# Tuning a helical minibinder against a DUF3658 protein

The starting design is an 84-residue minibinder that lays its second and third helices across a DUF3658 domain-containing protein from Bacillaceae.

Target sequence: MIYEKQRGDQSPLTQQEREHYEKEWHSLTENKETLRIWRNGTVEGVPEEYFDDLIINRAKKLHGKRKTNEFFKSLRLIGDVLGQIHLDQYISDTFINYRLKKMIENGIFEMEGSLEAMRLYSVRLKQ

Starting design: SRDEEAVARQRRALEELAAALERVAAKHPQVRGFLQQLLKRASAKYQLYAKVVSRGASPEYLREFREGAAEAIGRLKDFIEAFE

Computed backbone of the complex, before any changes:
């Protein structure tokens, strides 16, 4: 006797259950890279550079607290920035990371490490 | 099973991260809201993964849920560690 249970999908889930779980999963997945903000009860499009000054100002504050121009982890800056935004707007960490990479490319920040993931690099303001 | 072990591991990780979040938030109050939102999202993904595991879904079906929950947990962990 061939054990057909070993060869394929052995899920007991009905099609309805699969559709339900997939819909729920989609509702938990973050949407994308386009910057929008809520203002006065409406969604408004803003330039992608909208938060760039905030990122720079938080980096200045981090350098000031440490009294050095040492590199600090990108995640430390990104989290600190999102702590300032999160109460007012929905903005993703991946979007702030995108802007930080652009500012590195434009010479505003220096980096060390790898830009392949947020956890892999550190930054400092270029003097 | 691999998925039952992963559910148990993810539950323990979330419990530990919730405690670590509170220690970080005490030192960096400005990030509490952001970290709590990451925890809420990771927990919701974990709970859905665990529910689908309990329904006996196949390992192939479960892979996206397992990996997505693990990614959300890892992201929360990375941010918490950056503030510890």
């Amino acid at each position: 006797m061939i054990y057909e249970k070993q060869r394929g999908d052995q899920s007991p889930l009905t099609q309805q259950e699969r559709e339900h779980y997939e819909k729920e999963w989609h509702s938990l997945t973050e949407n994308k890279e386009t910057l929008r903000i809520w203002r006065n009860g409406t969604v408004e499009g803003v330039p992608e550079e909208y938060f760039d000054d905030l990122i720079i100002n938080r980096a200045k504050k981090l350098h000031g607290k440490r009294k050095t121009n040492e590199f600090f982890k990108s995640l430390r800056l990104i989290g600190d920035v999102l702590g300032q935004i999160h109460l007012d707007q929905y903005i993703s960490d991946t979007f702030i990371n995108y802007r930080l990479k652009k500012m590195i490319e434009n010479g505003i920040f220096e980096m060390e490490g790898s830009l392949e993931a947020m956890r892999l690099y550190s930054v400092r303001l270029k003097q | 099973s691999r998925d039952e072990e992963a559910v148990a591991r993810q539950r323990r990780a979330l419990e530990e991260l919730a405690a670590a979040l509170e220690r970080v938030a005490a030192k960096h109050p400005q990030v509490r809201g952001f970290l709590q939102q990451l925890l809420k999202r990771a927990s919701a993904k974990y709970q859905l993964y665990a529910k689908v595991v309990s329904r006996g879904a196949s390992p192939e079906y479960l892979r996206e849920f397992r990996e997505g929950a693990a990614e959300a947990i890892g992201r929360l962990k990375d941010f918490i560690e950056a503030f510890e």

Binder F34, F79 and F83 gather around the target helix bearing L75, G79 and L82, while binder R75 forms a salt bridge with target D93. At a second patch, binder K45, L48 and F65 meet target W25, and binder R55 pairs with target E17.

All structures and effects on binding here come from computer predictions, with nothing measured. Each trial is compared with the parent sequence, meaning the best design up to that point.

## Trial 1

R41->E, A82->V and F83->L together lower predicted affinity and are dropped. Binder F83 covers target R76, G79 and D80, whereas leucine only grazes R76. V82 trades target R76 for K73, and position 41 has little contact to lose. The missing ring is a plausible cause, though it is not tested alone.

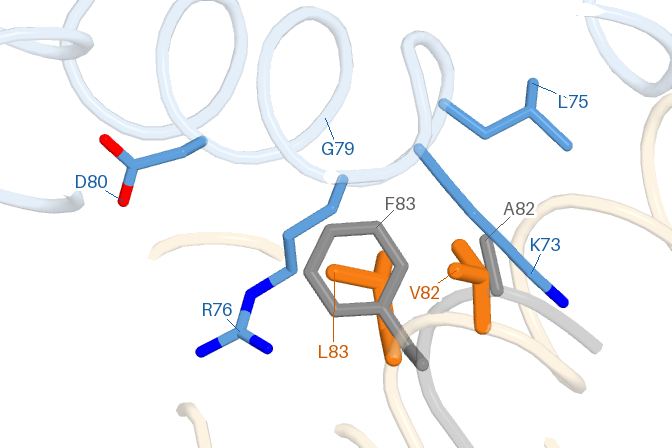
A82->V and F83->L near target K73, L75, R76, G79 and D80, with old side chains gray, new ones orange and target residues blue. Throughout, dashed lines are the polar contacts of just the one model drawn; the text counts only contacts that most of the models share.

## Trial 2

With E4->L and Q37->R, predicted affinity is higher, and this becomes the parent sequence. Glutamine barely reaches target Y90, but the longer arginine rests against it, a pairing that generally suits an aromatic ring. Binder F34 also picks up target D93. Position 4, on helix 1, has no lasting target contact either way, so R37 seems the likelier contributor.

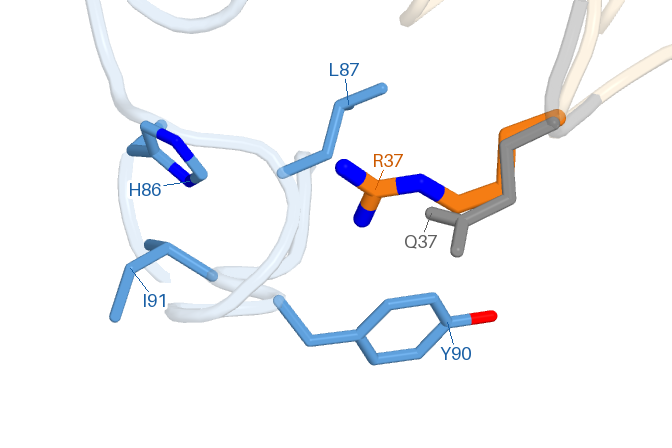
Q37->R beside target H86, L87, Y90 and I91.

## Trial 3

F34->I and F65->Y give a predicted loss, so neither is kept. On helix 2, isoleucine holds target L82 and finds L87 but gives up G79 and D93. Y65 still lies against target W25, while binder F79 loses target M118. A short, branched side chain may be a poor substitute for the flat ring at 34.

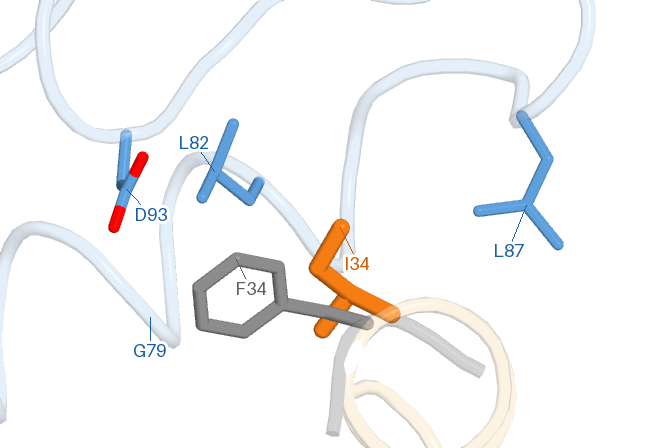
F34->I with target G79, L82, L87 and D93.

## Trial 4

Combining H28->Y, R37->Y and F79->M makes the design less likely to bind, by the model. Binder F79 touches target L75, I78, G79, D93 and M118, of which methionine retains only L75 and G79. Binder F34 also loses target G79. Both tyrosines preserve the contacts at their positions, which points tentatively to thinner packing at 79.

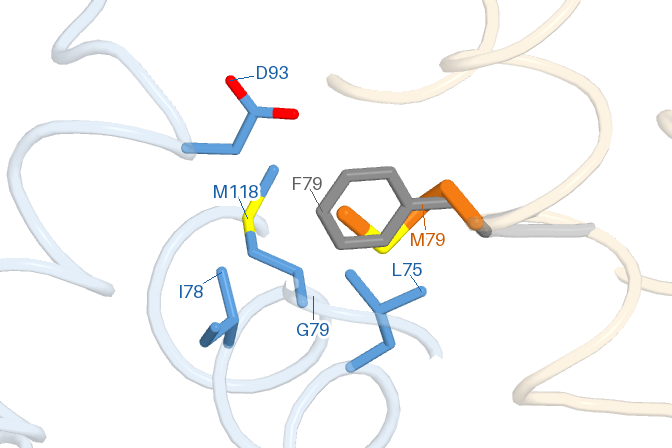
F79->M among target L75, I78, G79, D93 and M118.

## Trial 5

K45->E, A69->G and F79->M bring a large predicted loss, and the binder shifts on the target. M79 again misses target I78, D93 and M118. In addition, E45 loses lysine's packing against target W25 and L28, and G69 gives up a faint touch on W25. Disturbing both patches could explain the size of the drop, and glycine may also loosen helix 3.

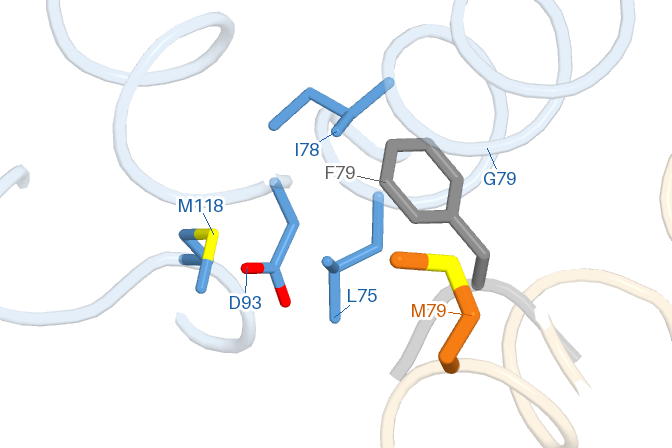
F79->M shown against target L75, I78, G79, D93 and M118.

## Trial 6

For K45->R, R75->Y and F79->Y, predicted affinity is lower. Both tyrosines hydrogen-bond to target D93, but the salt bridge from binder R75 is gone, and Y79 lacks phenylalanine's contacts with target I78 and M118. R45 keeps target W25 and exchanges L28 for T29. The new hydrogen bonds apparently do not repay what is lost.

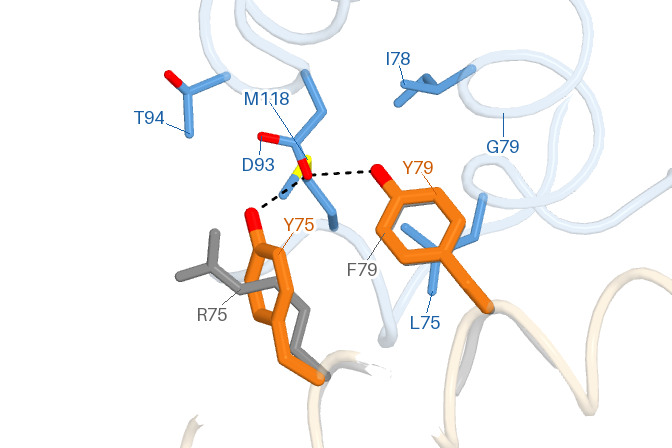
F79->Y and R75->Y around target I78, D93, T94 and M118.

## Trial 7

F34->M with F79->E leaves the design far less likely to bind, by the model. No reliable placement of the binder emerges, so new contacts cannot be read. The parent's two rings both meet target G79 and D93, and putting a carboxylate in that partly nonpolar site, beside an aspartate, is probably costly.

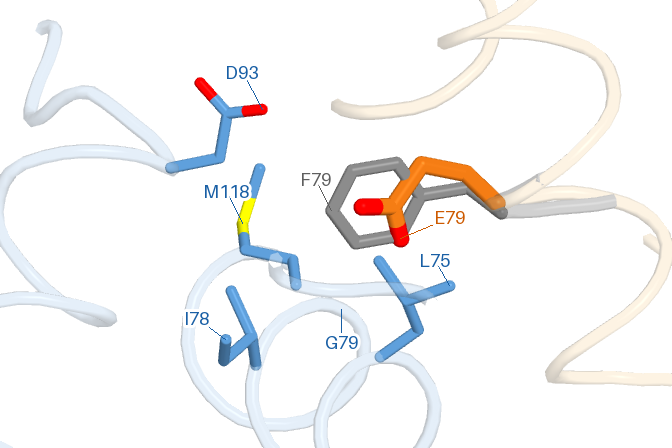
F79->E, with the variant laid onto the parent's pose, near target L75, I78, D93 and M118.

## Trial 8

L48->N, F79->Y and A82->K cut predicted affinity sharply. The complex is too uncertain for contacts to explain why. All three put more polar groups where the parent packs against the target: L48 at target Y21, E24 and W25, and both F79 and A82 at target L75.

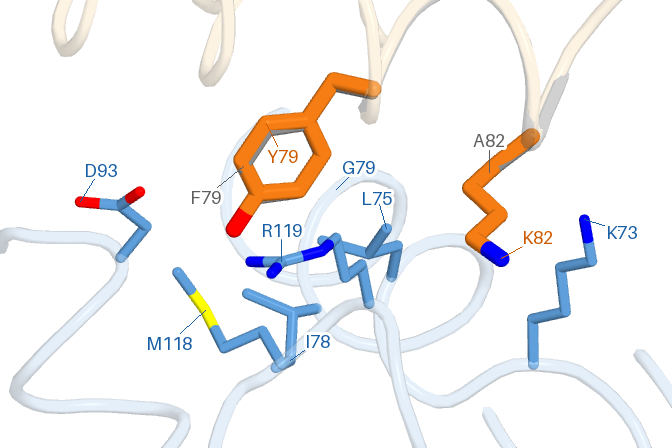
F79->Y and A82->K, superimposed on the parent's pose, with target K73, L75, D93 and M118.

## Trial 9

Q30->S, R37->H and K45->Y leave predicted affinity about level, and the parent sequence stays. Y45 keeps target W25 and L28, adds T29 and hydrogen-bonds to the L28 backbone. Meanwhile, S30 loses the hydrogen bond to target D80, and H37 leaves target Y90. Gains and losses may simply cancel.

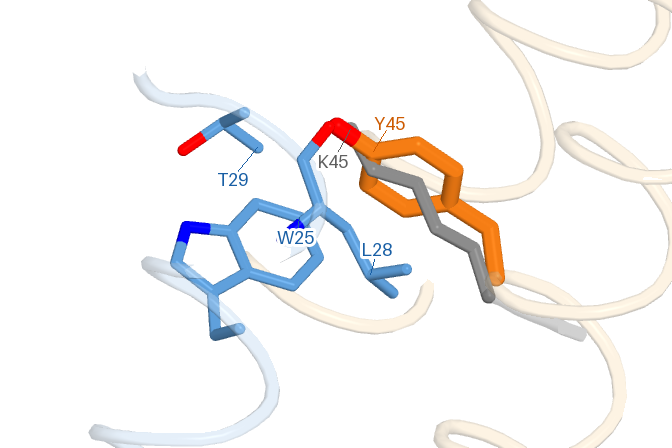
K45->Y beside target W25, L28 and T29.

## Trial 10

The changes K45->R, E64->K and F83->T produce a large predicted loss. R45 retains target W25 but not L28, although K64 now leans on W25 too. Near the end of helix 3, threonine only brushes target R76, where phenylalanine spans R76, G79 and D80. As in trial 1, uncovering that surface is a likely cost.

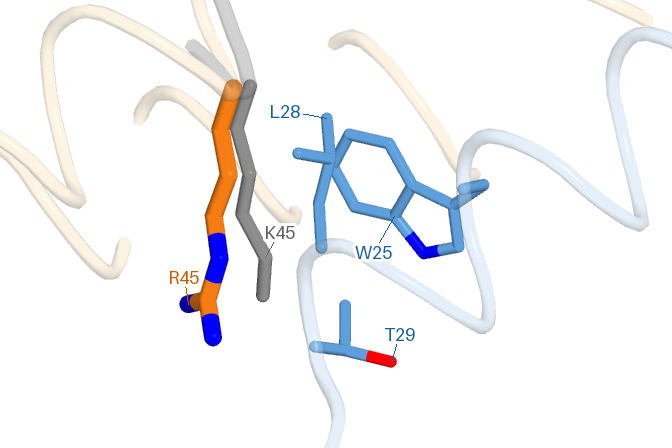
K45->R with target W25, L28 and T29.

## Trial 11

With K51->N, F65->Y and F83->N, predicted affinity is much lower. N51 and Y65 keep their respective target partners, Y21 and W25, but N83 merely skims target L75 and R76. Binder Y61 also loses its hydrogen bond to target E22, and binder F79 loses target M118. The result again suggests that a small polar residue cannot replace F83.

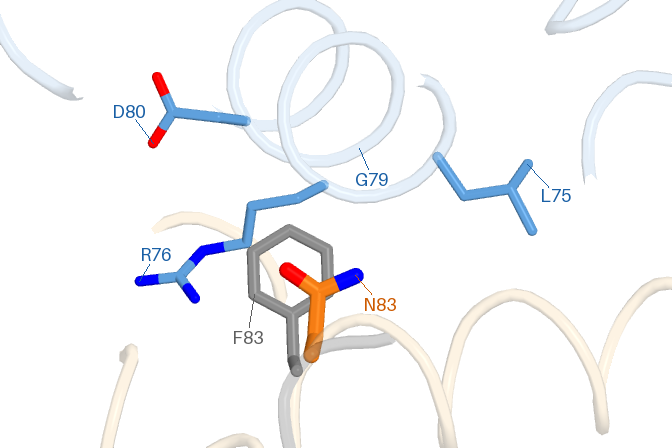
F83->N near target L75, R76, G79 and D80.

## Trial 12

F34->Y and A82->G yield a predicted loss. Y34 hydrogen-bonds to target D93 but leaves G79, and G82 loosens alanine's contact with target L75. New hydrogen bonds also link binder H28 to target R76 and binder R37 to the backbone of target L87. Close packing may matter more here than added polar contacts.

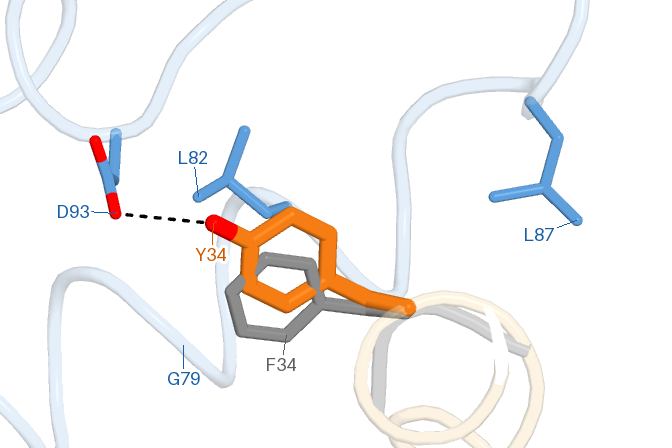
F34->Y among target G79, L82, L87 and D93.

## Trial 13

R41->L, R75->K and F79->I make binding much less likely, by the model. L41 gains target L28, and K75 preserves the salt bridge to target D93. I79, however, holds only target L75, and binder F34 loses target G79 and D93. This suggests that the ring at 79 both fills its own site and helps seat F34.

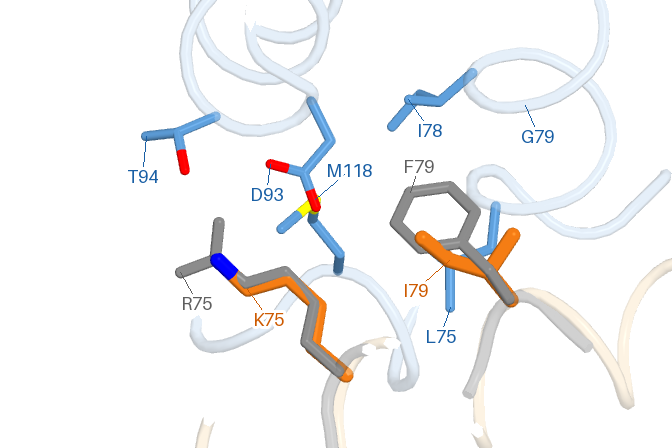
F79->I and R75->K facing target L75, I78, D93 and M118.

## Trial 14

Q30->E, R41->K and K45->L give a predicted gain, and all three enter the parent sequence. Leucine keeps target W25 and L28 and adds T29, plausibly suiting this largely nonpolar patch better than a charged lysine. K41 hardly touches the target. E30 replaces a hydrogen bond to target D80 with a nearby like charge, which looks unfavorable. L45 is the most appealing explanation, but no variant isolates it.

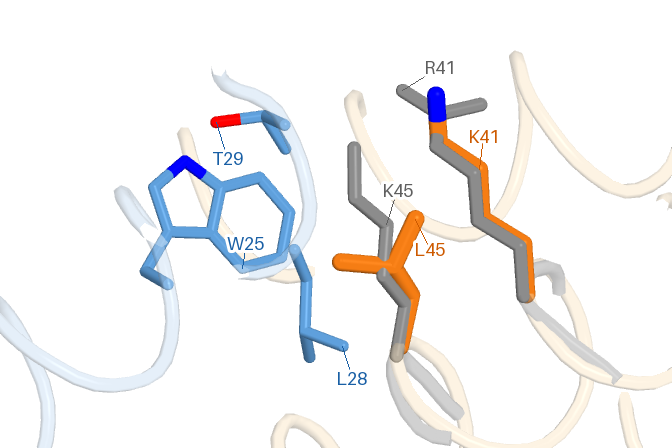
K45->L and R41->K alongside target W25, L28 and T29.

## Trial 15

On the new parent sequence, F34->M and D78->H lower predicted affinity greatly. M34 keeps target G79 and L82 but loses D93, while H78 rests on target R119 as aspartate does. Such small contact differences do not explain the size of the loss. Removing the ring, or the negative charge beside R119, might contribute.

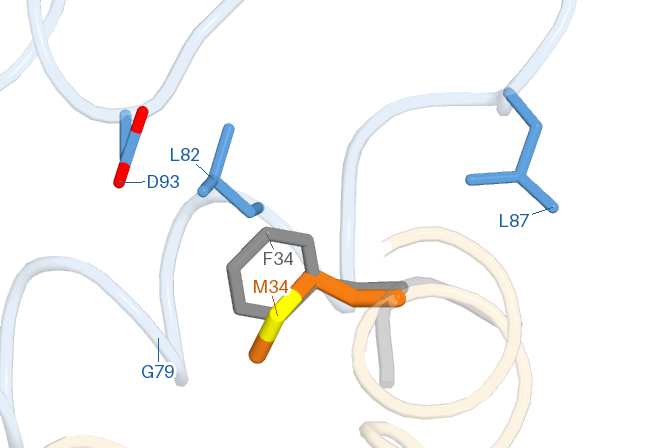
F34->M next to target G79, L82, L87 and D93.

## Trial 16

A design carrying F34->Y, L45->M and F79->Y is less likely to bind, by the model. M45 preserves leucine's contacts, but Y34 retains only target L82, and Y79 loses target M118 while hydrogen-bonding to D93. In line with trials 6 and 12, the added hydroxyls seem to disturb how the rings sit.

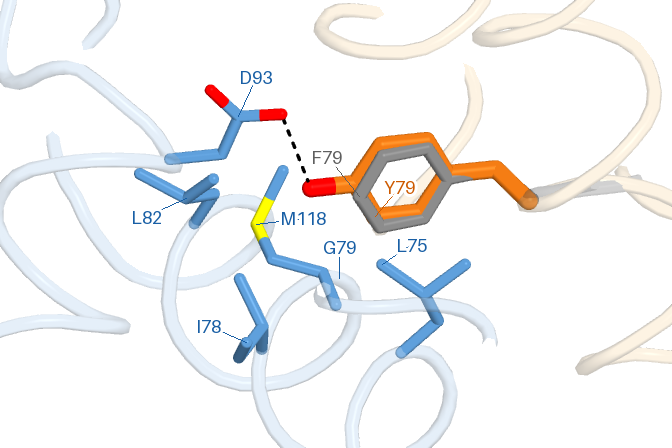
F79->Y with target L75, I78, G79, D93 and M118.

## Trial 17

L48->V, F65->Q and A82->P result in a steep predicted loss, with the binder moving to a different pose. V48 loses target E24 and W25, Q65 loses target Y21 and W25, and binder L45 comes off W25 as well. P82 still touches target L75 and R76 and adds K73, though proline may distort the helix end. Releasing the W25 patch probably contributes.

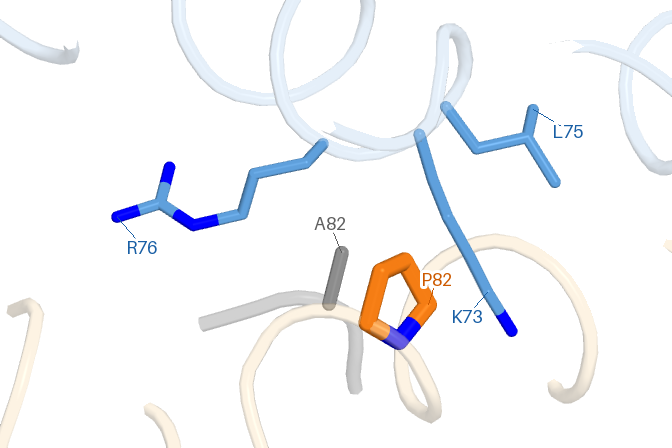
A82->P beside target K73, L75 and R76.

## Trial 18

With A44->S, L48->E and F65->W, predicted affinity is essentially unchanged, and the parent sequence is retained. The binder nevertheless repositions: S44 and L45 leave target L28, E48 only grazes target Q10, and W65 sits on target P12 instead of Y21 and W25. These contacts do not explain how the design holds level, but they show that a similar outcome can hide a different interface.

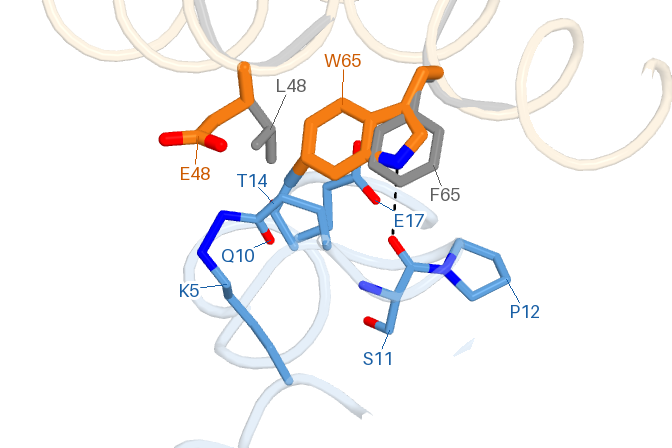
F65->W and L48->E, with the old binder laid onto the new pose, near target Q10, S11 and P12.

## The resulting design

The best design overall comes from trial 14 and carries E4->L, Q30->E, Q37->R, R41->K and K45->L. Its predicted affinity is higher than the starting design's, and its interface is modelled with confidence.

Final sequence: SRDLEAVARQRRALEELAAALERVAAKHPEVRGFLQRLLKKASALYQLYAKVVSRGASPEYLREFREGAAEAIGRLKDFIEAFE

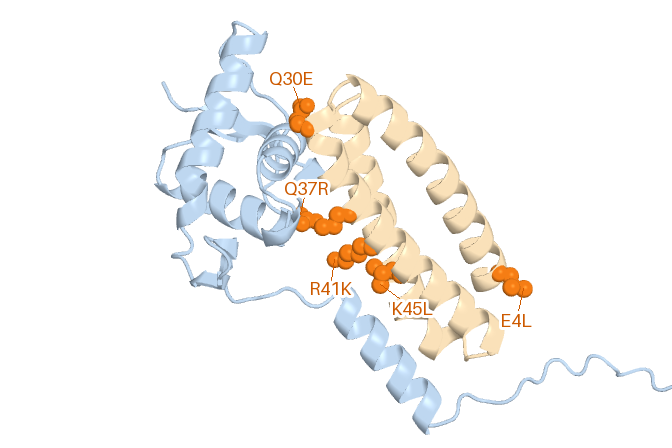
The final complex, with the target pale blue, the binder pale orange and side chains that differ from the start as orange spheres.

## What this target wants

The predictions favor phenylalanine at binder positions 34, 79 and 83, clustered around target G79, whose lack of a side chain probably lets flat rings approach closely. Every trial replacing one of them gives a predicted loss, although each includes other changes. Around this core, the best design keeps R75 paired with target D93, D78 against target R119 and a small alanine at 82. Arginine at 37 reaches the target loop, meeting Y90 when introduced and L87 in the final model.

At the second patch, the favored design uses leucine at 45, along with L48 and F65, to cover target W25 and its neighbors. Binder R55 and Y61 add polar links to target E17 and E22.

The predictions argue against shrinking the three core rings, charging position 79, trading ring packing for tyrosine hydrogen bonds, or putting glycine or proline into helix 3. Because the changes come in groups, these patterns are firmer than the verdict on any single substitution.